The target is a cupin type-2 domain-containing protein.

Target sequence: MQHVTDTVTVKAPAERFTGDVYLDPVETPAEPARLASALVRFTPGARTNWHSHLNGQTLYVTEGVGLVGTRDGKVVRVRAGQVVRCPAGEEHWHGATGTTLMAHVAMVVGADGTDGTTWLEPVTDEQYSAAGDGEG

Starting nanobody, numbered sequentially along the chain: QVQLQESGGGLVQAGGSLRLSCVASGREVSNLDIVWFRQAPGKERKFVAAIKRRFILSAESVKGRFTISRDNAKNTVHLQMNSLKPEDTAVYYCHSYLTEDDEDYWGKGTQVTVSS

Co-folded model of the target and the binder:
């Protein structure tokens, strides 16, 4: 058993995120467990690029209000205490609304010493604004 | 519902300091998530700093220069702005989202102008 007492916050890379996003690692994948997890904090307007996960992704929202969108145009508005399950191979994005912060724990089952994530192009301002407008 | 009112803006030289206030009414500020935004002319509104029950977060551009704090006795959130730069010139707004109302509440804004 290891009590983790000091977590180092890392700013998410601009190649994979729009806006200011901060990551606190929770777990790195290792055999045989392969769990990858981080606490992710999005500032208003910040979001991931489009991406998919080899073995799916679960998001547990801990603070604020967020948006999760898929390629077919579906958008889900999520609040603290709520969960989103993204199936394996589904291309999606997630982030805060334009006016609220959002934080979630991201959980994925990794592969080959990685978290199994395929990162794609940024979510454009037009796509992001359309997602927020549909929520009202 | 809640009403928010900003004050403390003004004209200041680069390197100077200002302290903005956001006074809440209709709700206890200890139960609110308060976010400061700023908007320069012709630009989109941008996140500056937030104070929530469990944490404080600031935009990278103001980290180390701006400090957000809560004064429960006066039902007020403060934004202490130090080492001001001309690029900090904007209208500053305070904001709160209330989950039970599913509504955003905005102040009217306070102008900050930083001259070189």
């Amino acid at each position: 058993m290891q009590h983790v007492t000091d977590t180092v916050t890392v700013k998410a890379p601009a190649e994979r995120f729009t806006g200011d996003v901060y990551l606190d690692p929770v777990e790195t994948p290792a055999e045989p467990a392969r769990l990858a997890s981080a606490l992710v904090r999005f500032t208003p307007g910040a979001r991931t690029n489009w991406h998919s996960h080899l073995n799916g992704q679960t998001l547990y929202v801990t603070e604020g209000v967020g948006l999760v969108g898929t390629r077919d145009g579906k958008v889900v508005r999520v609040r603290a205490g709520q969960v989103v399950r993204c199936p394996a191979g589904e291309e999606h994005w997630h982030g805060a609304t334009g006016t609220t912060l959002m934080a979630h724990v991201a959980m994925v089952v990794g592969a080959d010493g990685t978290d199994g994530t395929t990162w794609l192009e940024p979510v454009t301002d037009e796509q992001y604004s359309a997602a927020g407008d549909g929520e009202g | 519902q809640v009403q928010l009112q900003e004050s403390g803006g003004g004209l200041v030289q680069a390197g100077g300091s200002l302290r903005l206030s956001c006074v809440a009414s209709g709700r206890e500020v200890s139960n609110l998530d308060i976010v400061w935004f700023r908007q320069a002319p012709g630009k989109e509104r941008k996140f500056v700093a937030a104070i929530k029950r469990r944490f404080i977060l600031s935009a990278e551009s103001v980290k180390g220069r701006f400090t957000i704090s809560r004064d429960n006795a006066k039902n007020t959130v403060h934004l202490q702005m130090n080492s001001l730069k001309p690029e900090d010139t904007a209208v500053y707004y305070c904001h709160s989202y209330l989950t039970e109302d599913d509504e955003d509440y905005w102040g009217k804004g306070t102008q900050v102008t930083v001259s070189s």

All structures and binding outcomes described here are computed predictions, and none has been tested by experiment.

## Variant 1: positions 58, 102 and 104

Against the target, the Ser58Tyr, Asp102Glu, Asp104Lys variant is predicted to perform far worse than the reference, the best design so far, which is initially the starting nanobody. In the reference, binder Asp102 forms a salt bridge with target Arg77, Asp104 hydrogen-bonds to target Thr99, and Ser58 grazes target Tyr22. The variant cannot be placed reliably, so contacts do not reveal which edit is responsible.

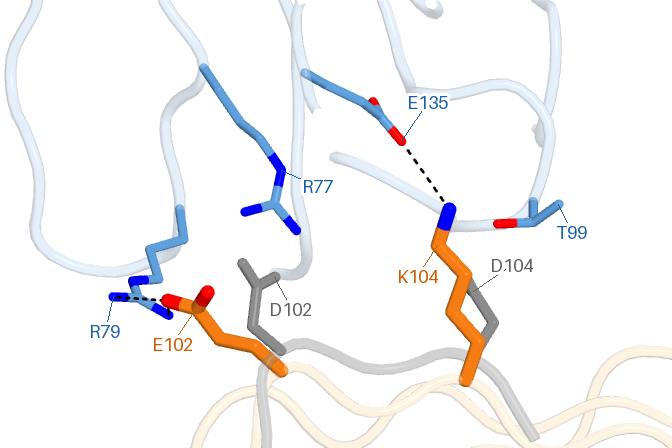
Asp104Lys and Asp102Glu near target Arg77, Arg79 and Thr99, with old side chains in gray, new ones in orange and target residues in blue. Dashes in these pictures mark polar contacts in a single prediction; some don't hold up in repeat predictions, and the text doesn't count them.

## Variant 2: positions 54, 55 and 58

The Arg54Tyr, Phe55Met, Ser58Phe variant is expected to bind on par with the reference, which is retained. Tyr54 gives up the arginine's salt bridge with target Glu63, while Phe58 only brushes the surface. Met55 keeps the packing on target Arg41, Glu63 and Leu101, suggesting that a flexible hydrophobic side chain can stand in for the ring.

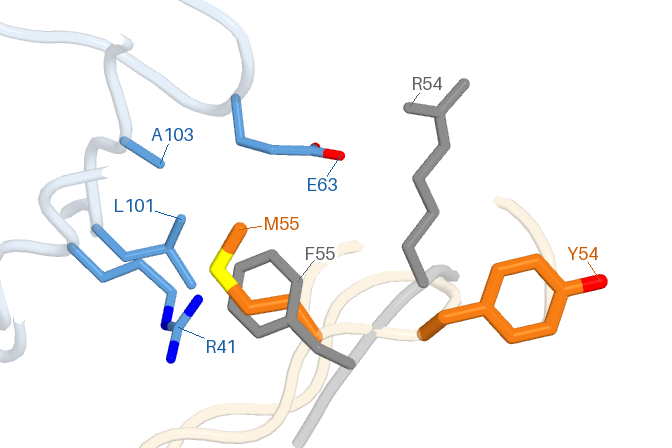
Phe55Met and Arg54Tyr beside target Arg41, Glu63 and Leu101.

## Variant 3: position 55

The single edit Phe55Leu matches the reference in predicted standing and is not carried forward. The smaller leucine retains only a light contact with target Arg41, and binder Arg54 loses its salt bridge with target Glu63. Neither the ring nor that bridge appears essential here.

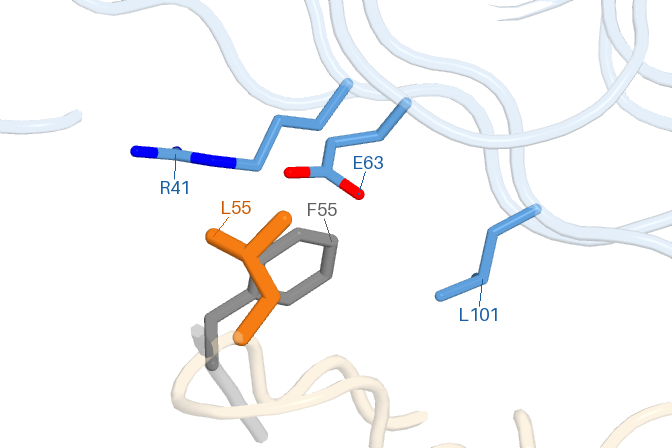
Phe55Leu with target Arg41, Glu63 and Leu101.

## Variant 4: positions 35, 54 and 104

Against the target, the Val35Ile, Arg54His, Asp104Leu variant is predicted to perform worse than the reference. Ile35 packs against target Pro44, Thr100 and Leu101, where valine hardly reaches, and binder Glu60 gains a salt bridge with target Lys11. However, His54 loses target Glu63, and Leu104 cannot hydrogen-bond to target Thr99. Since the Arg54 bridge seems dispensable, the lost hydrogen bond is the likelier cost, although it is not isolated.

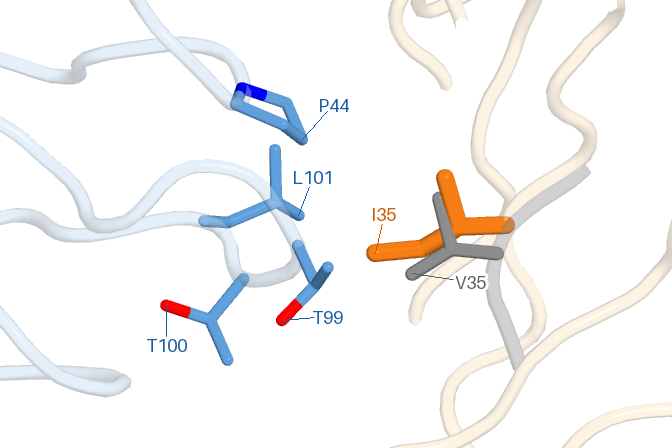
Val35Ile among target Pro44, Thr100 and Leu101.

## Variant 5: positions 95, 97 and 99

The His95Leu, Tyr97Glu, Thr99Gln variant is expected to bind far more weakly than the reference. Binder His95 normally rests on target Thr99 and hydrogen-bonds to its backbone, Tyr97 covers target Val65 and Thr100, and binder Thr99 skims target Arg79. No dependable complex emerges for the variant, perhaps because it removes a hydrogen bond and an aromatic surface together.

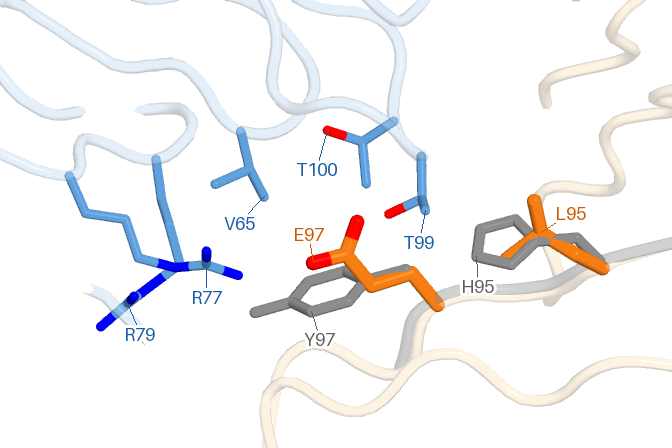
Tyr97Glu and His95Leu, laid onto the reference pose, near target Val65, Thr99 and Thr100.

## Variant 6: position 102

The single edit Asp102Gln is computed to underperform the reference. Aspartate forms a salt bridge with target Arg77, whereas the longer, neutral glutamine finds no lasting partner. Leaving this arginine without a replacement contact probably explains the loss.

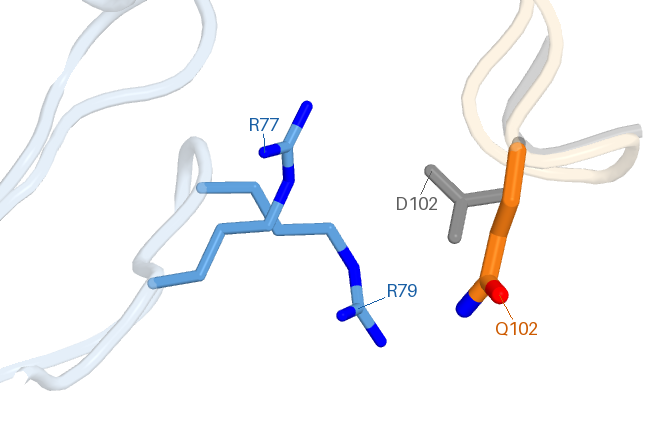
Asp102Gln beside target Arg77 and Arg79.

## Variant 7: positions 52, 97 and 104

Against the target, the Lys52His, Tyr97Asn, Asp104Tyr variant is predicted to perform on par with the reference and is set aside. His52 has less contact with target Glu63 than lysine does, and Asn97 keeps target Thr100 but loses Val65. Tyr104 trades the hydrogen bond to target Thr99 for one to target Arg77 and lies against target Gly136. This may compensate for binder Asp102, whose bridge to the same arginine disappears.

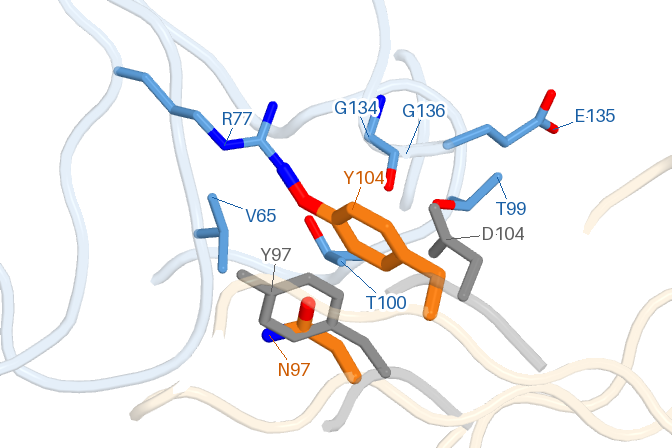
Asp104Tyr and Tyr97Asn with target Val65, Arg77, Thr100 and Gly136.

## Variant 8: positions 57, 59 and 97

The Leu57Trp, Ala59Pro, Tyr97Pro variant is expected to show far weaker binding than the reference. The edits replace Leu57, which sits against target Tyr22 and Leu101, Ala59, which just reaches target Asp20, and the ring over target Val65 and Thr100. Added bulk and two backbone-constraining prolines are plausible causes, but the pose is too uncertain to distinguish them.

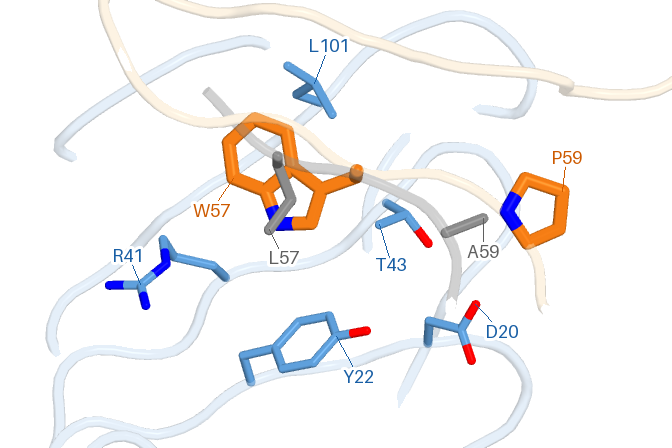
Leu57Trp and Ala59Pro near target Asp20, Tyr22 and Leu101.

## Variant 9: positions 52, 57 and 101

The set Lys52Gly, Leu57Ala, Asp101Glu is predicted to outperform the reference by a wide margin and becomes the new reference. Gly52 largely gives up the lysine's contact with target Glu63, Ala57 loses the packing on target Tyr22 and Leu101, and binder residue 101 has no stable contact in either form.

The gains lie elsewhere. Binder Arg53 makes a backbone hydrogen bond to target Glu63 as the Arg54 salt bridge disappears, and binder Glu60 pairs with target Lys11. Glycine may let the CDR2 loop settle differently around target Glu63, even though the like-charged binder Asp33 is now close by, but the three edits are not separated here.

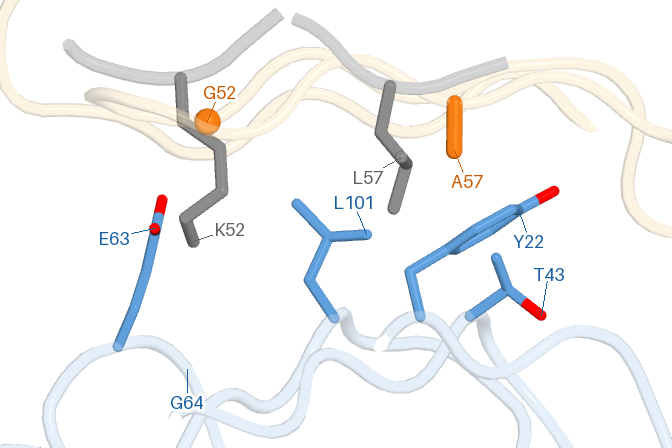
Leu57Ala and Lys52Gly with target Tyr22, Thr43, Glu63 and Leu101.

## Variant 10: positions 52, 55 and 97

Against the target, the Gly52Asn, Phe55Leu, Tyr97Glu variant is predicted to perform far worse than the new reference. Its new contacts look attractive: Asn52 hydrogen-bonds to target Glu63, and Glu97 forms salt bridges with target Arg77 and Arg79. Yet binder Arg53 loses its backbone bond, residue 55 leaves target Phe42 and Leu101, and residue 97 leaves target Val65. The added polar pairs, which must shed water to form, apparently cannot repay these losses.

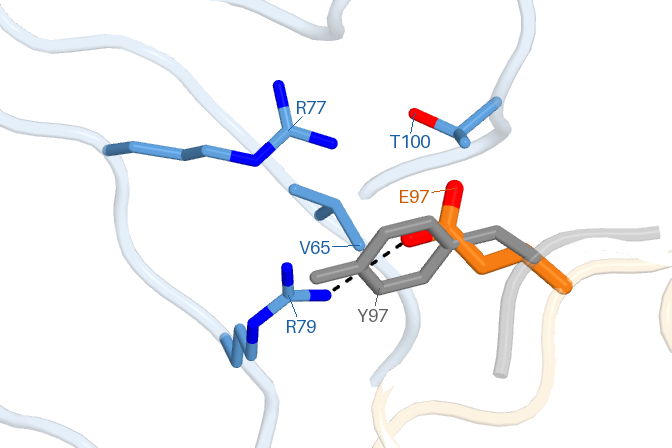
Tyr97Glu among target Val65, Arg77, Arg79 and Thr100.

## Variant 11: positions 53, 55 and 102

The Arg53Tyr, Phe55Tyr, Asp102Glu variant is expected to bind more weakly than the reference. Tyr53 preserves the backbone bond to target Glu63, and Tyr55 keeps its packing while adding a hydrogen bond to the backbone of target Phe42. Glu102 loses the bridge to target Arg77 despite keeping its charge, and binder Tyr97 slips off target Arg79. These losses may contribute, although a cost from either new tyrosine cannot be excluded.

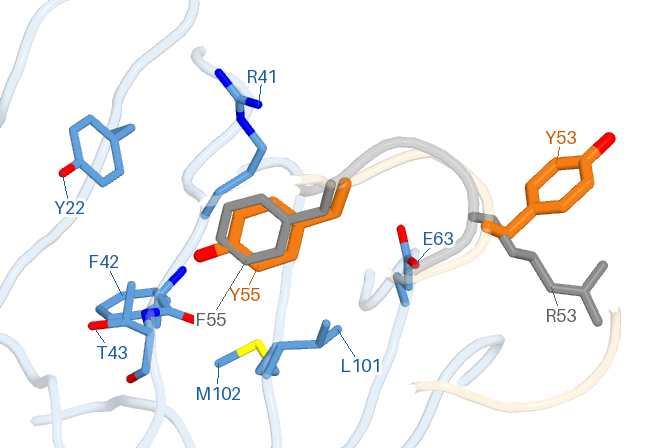
Phe55Tyr and Arg53Tyr beside target Arg41, Phe42, Glu63 and Leu101.

## Variant 12: position 57

The single edit Ala57Leu is computed to outperform the reference and is carried forward with Gly52 and Glu101. Where alanine only grazes target Thr43, the restored leucine packs against it and target Tyr22. Binder Arg54 also gains a backbone hydrogen bond to target Glu63, and binder Phe55 reaches target Glu63 and Ala103, although binder Ala50 and Tyr97 lose some packing. The gain in variant 9 therefore seems to arise despite the alanine.

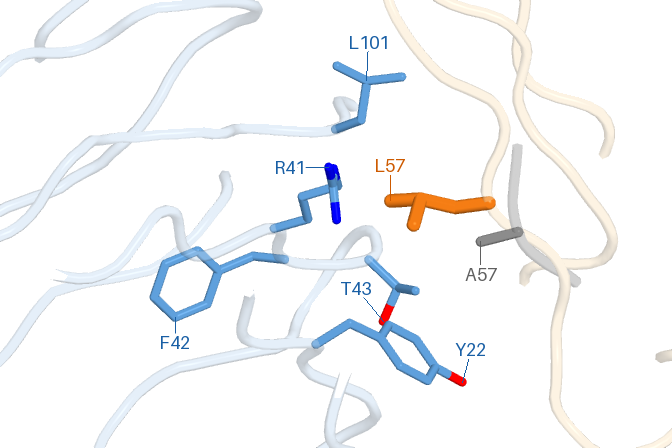
Ala57Leu with target Tyr22, Thr43 and Leu101.

## Variant 13: positions 57, 59 and 102

Against the target, the Leu57Phe, Ala59Leu, Asp102Asn variant is predicted to perform far worse than the reference. Phe57 keeps target Thr43 but shifts from Tyr22 to Arg41 and Leu101, and binder Lys63 loses its hydrogen bond to target Tyr22. Binder residues 59 and 102 make only marginal contacts before and after, so disruption around that tyrosine is the likeliest explanation.

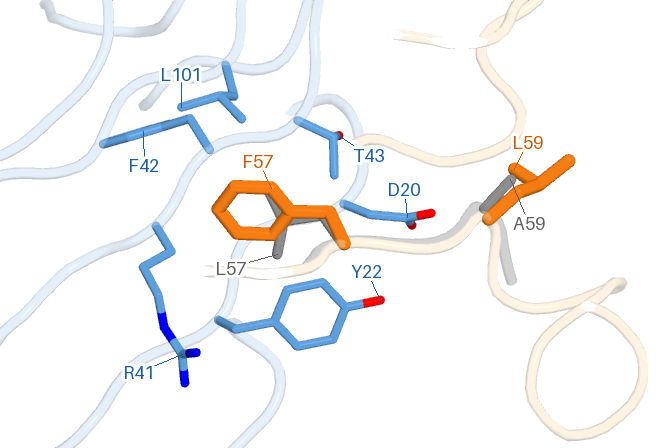
Leu57Phe and Ala59Leu near target Asp20, Tyr22, Arg41 and Thr43.

## Variant 14: positions 33, 54 and 104

The Asp33Arg, Arg54Leu, Asp104Glu variant is expected to bind far more weakly than the reference. Arg33 removes a like-charge pairing with target Glu63 but merely rests against it, forming no salt bridge. Leu54 loses the arginine's hydrogen bonds to target Glu63 and the backbone of target Thr62, whereas Glu104 still bonds to target Thr99. The damage probably centres on positions 33 and 54, in unknown shares.

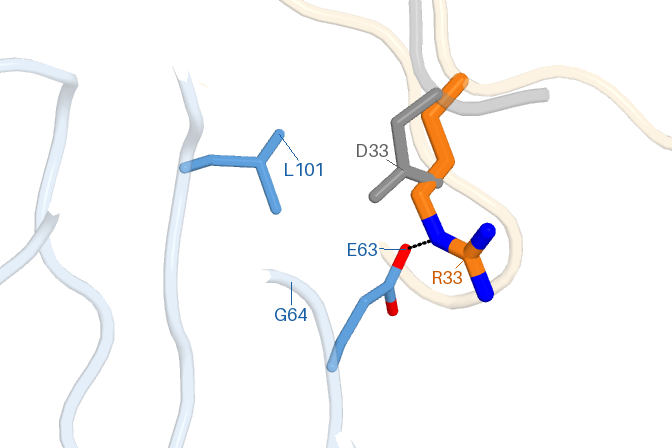
Asp33Arg beside target Glu63, Gly64 and Leu101.

## Variant 15: position 99

The binder edit Thr99Val matches the reference in predicted standing and is not adopted. The two similarly shaped side chains both lie against target Arg79, suggesting that the hydroxyl contributes little.

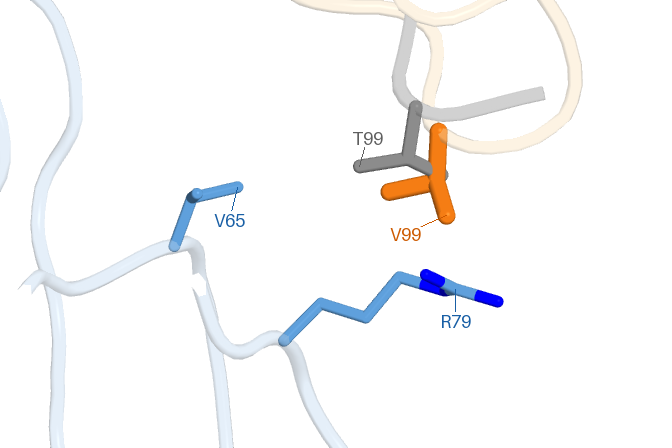
Binder Thr99Val with target Val65 and Arg79.

## Variant 16: position 54

Against the target, the Arg54His variant is predicted to perform on par with the reference, so arginine stays. Histidine loses the bond to the backbone of target Thr62, but keeps the packing and backbone bond with target Glu63 and adds another hydrogen bond to it. A polar side chain that holds this glutamate appears sufficient, even without a permanent charge.

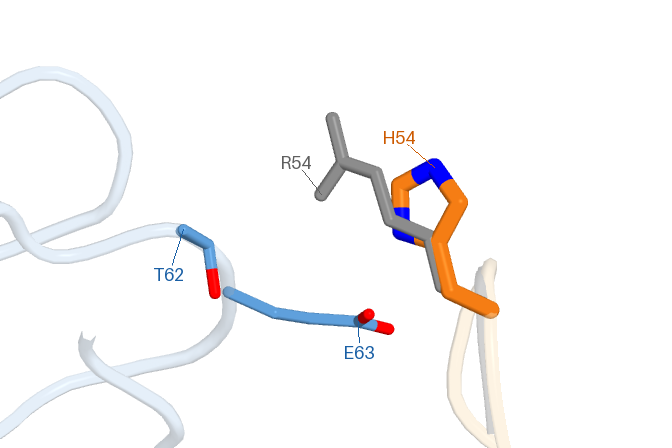
Arg54His beside target Thr62 and Glu63.

## Variant 17: position 55

The Phe55Leu variant is expected to bind about as well as the current reference, which again stands. Leucine keeps the packing on target Arg41, Glu63 and Leu101 and gains a backbone hydrogen bond to that glutamate. This may offset its lost contact with target Ala103 and that of binder Leu57 with target Tyr22.

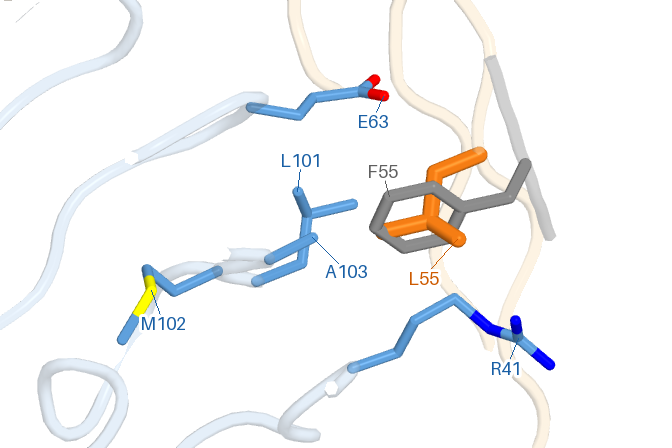
Phe55Leu among target Arg41, Glu63, Leu101 and Ala103.

## Variant 18: position 55

The single edit Phe55Trp is computed to fall far short of the reference. The indole hydrogen-bonds to target Glu63 but abandons target Arg41 and Ala103, and binder Arg54 loses its backbone bond to the glutamate. New contacts from binder Ala50 and Glu60 do not compensate. Because leucine and methionine are tolerated here, tryptophan is probably too bulky for the loop to stay seated.

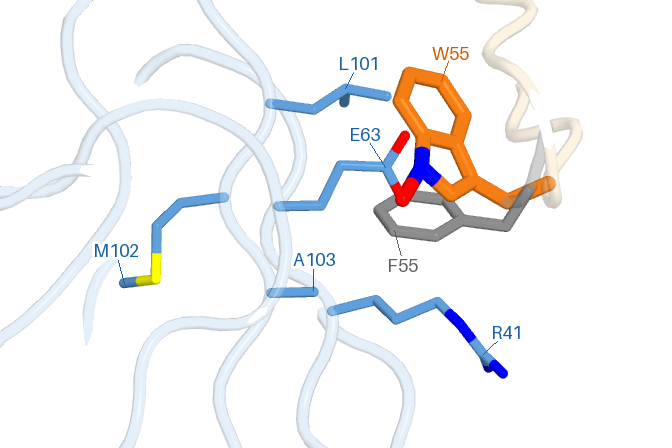
Phe55Trp among target Arg41, Glu63, Leu101 and Ala103.

## What the predictions favor

The best design is variant 12, which differs from the start by Lys52Gly and Asp101Glu. It is predicted to bind far better, with a confidently modelled interface. Gly52 is the more plausible cause, since Glu101 makes no stable target contact, but neither edit is tested alone.

Final sequence: QVQLQESGGGLVQAGGSLRLSCVASGREVSNLDIVWFRQAPGKERKFVAAIGRRFILSAESVKGRFTISRDNAKNTVHLQMNSLKPEDTAVYYCHSYLTEEDEDYWGKGTQVTVSS

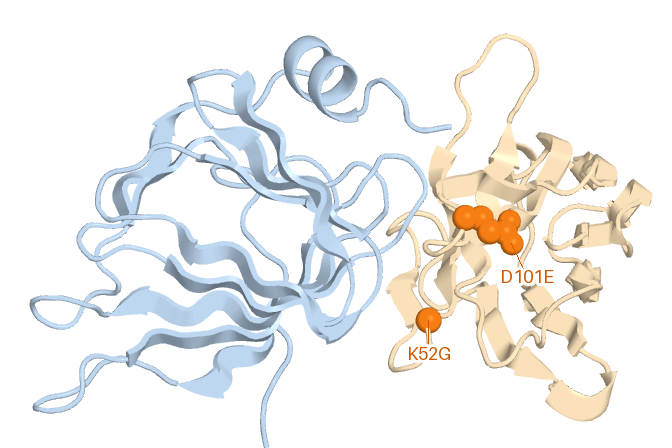
The whole final complex, with the target in pale blue, the binder in pale orange and the side chains that differ from the start as orange spheres.

In CDR2, the predictions favor glycine at 52, with backbone hydrogen bonds from residues 53 and 54 to target Glu63. Position 54 accepts arginine or histidine. Position 55 suits a moderately sized hydrophobic residue, phenylalanine or leucine, against target Arg41 and Leu101, and position 57 suits leucine against target Tyr22 and Thr43.

In CDR3, they favor keeping His95 and Asp104 as hydrogen-bond partners for target Thr99, and Tyr97 over target Val65 and Thr100, although this evidence comes from combined edits. Target Arg77 appears to benefit from a polar partner, supplied by binder Asp102 at the start and Tyr97 in the final design. Binder position 99 takes threonine or valine. In the framework, Phe37, Phe47 and Trp106 cover target Thr43, Pro44 and Thr99, while Glu60 and Lys63 hydrogen-bond to target Tyr22; alternatives at these positions remain untested.

The predictions disfavor tryptophan at 55, alanine at 57 and, in the starting design, glutamine at 102. Aromatic residues at 57 and glutamate at 97 occur only in much poorer variants, always alongside other edits. More generally, an added salt bridge or hydrogen bond is not favored when it comes at the expense of both packing and the backbone bonds to target Glu63.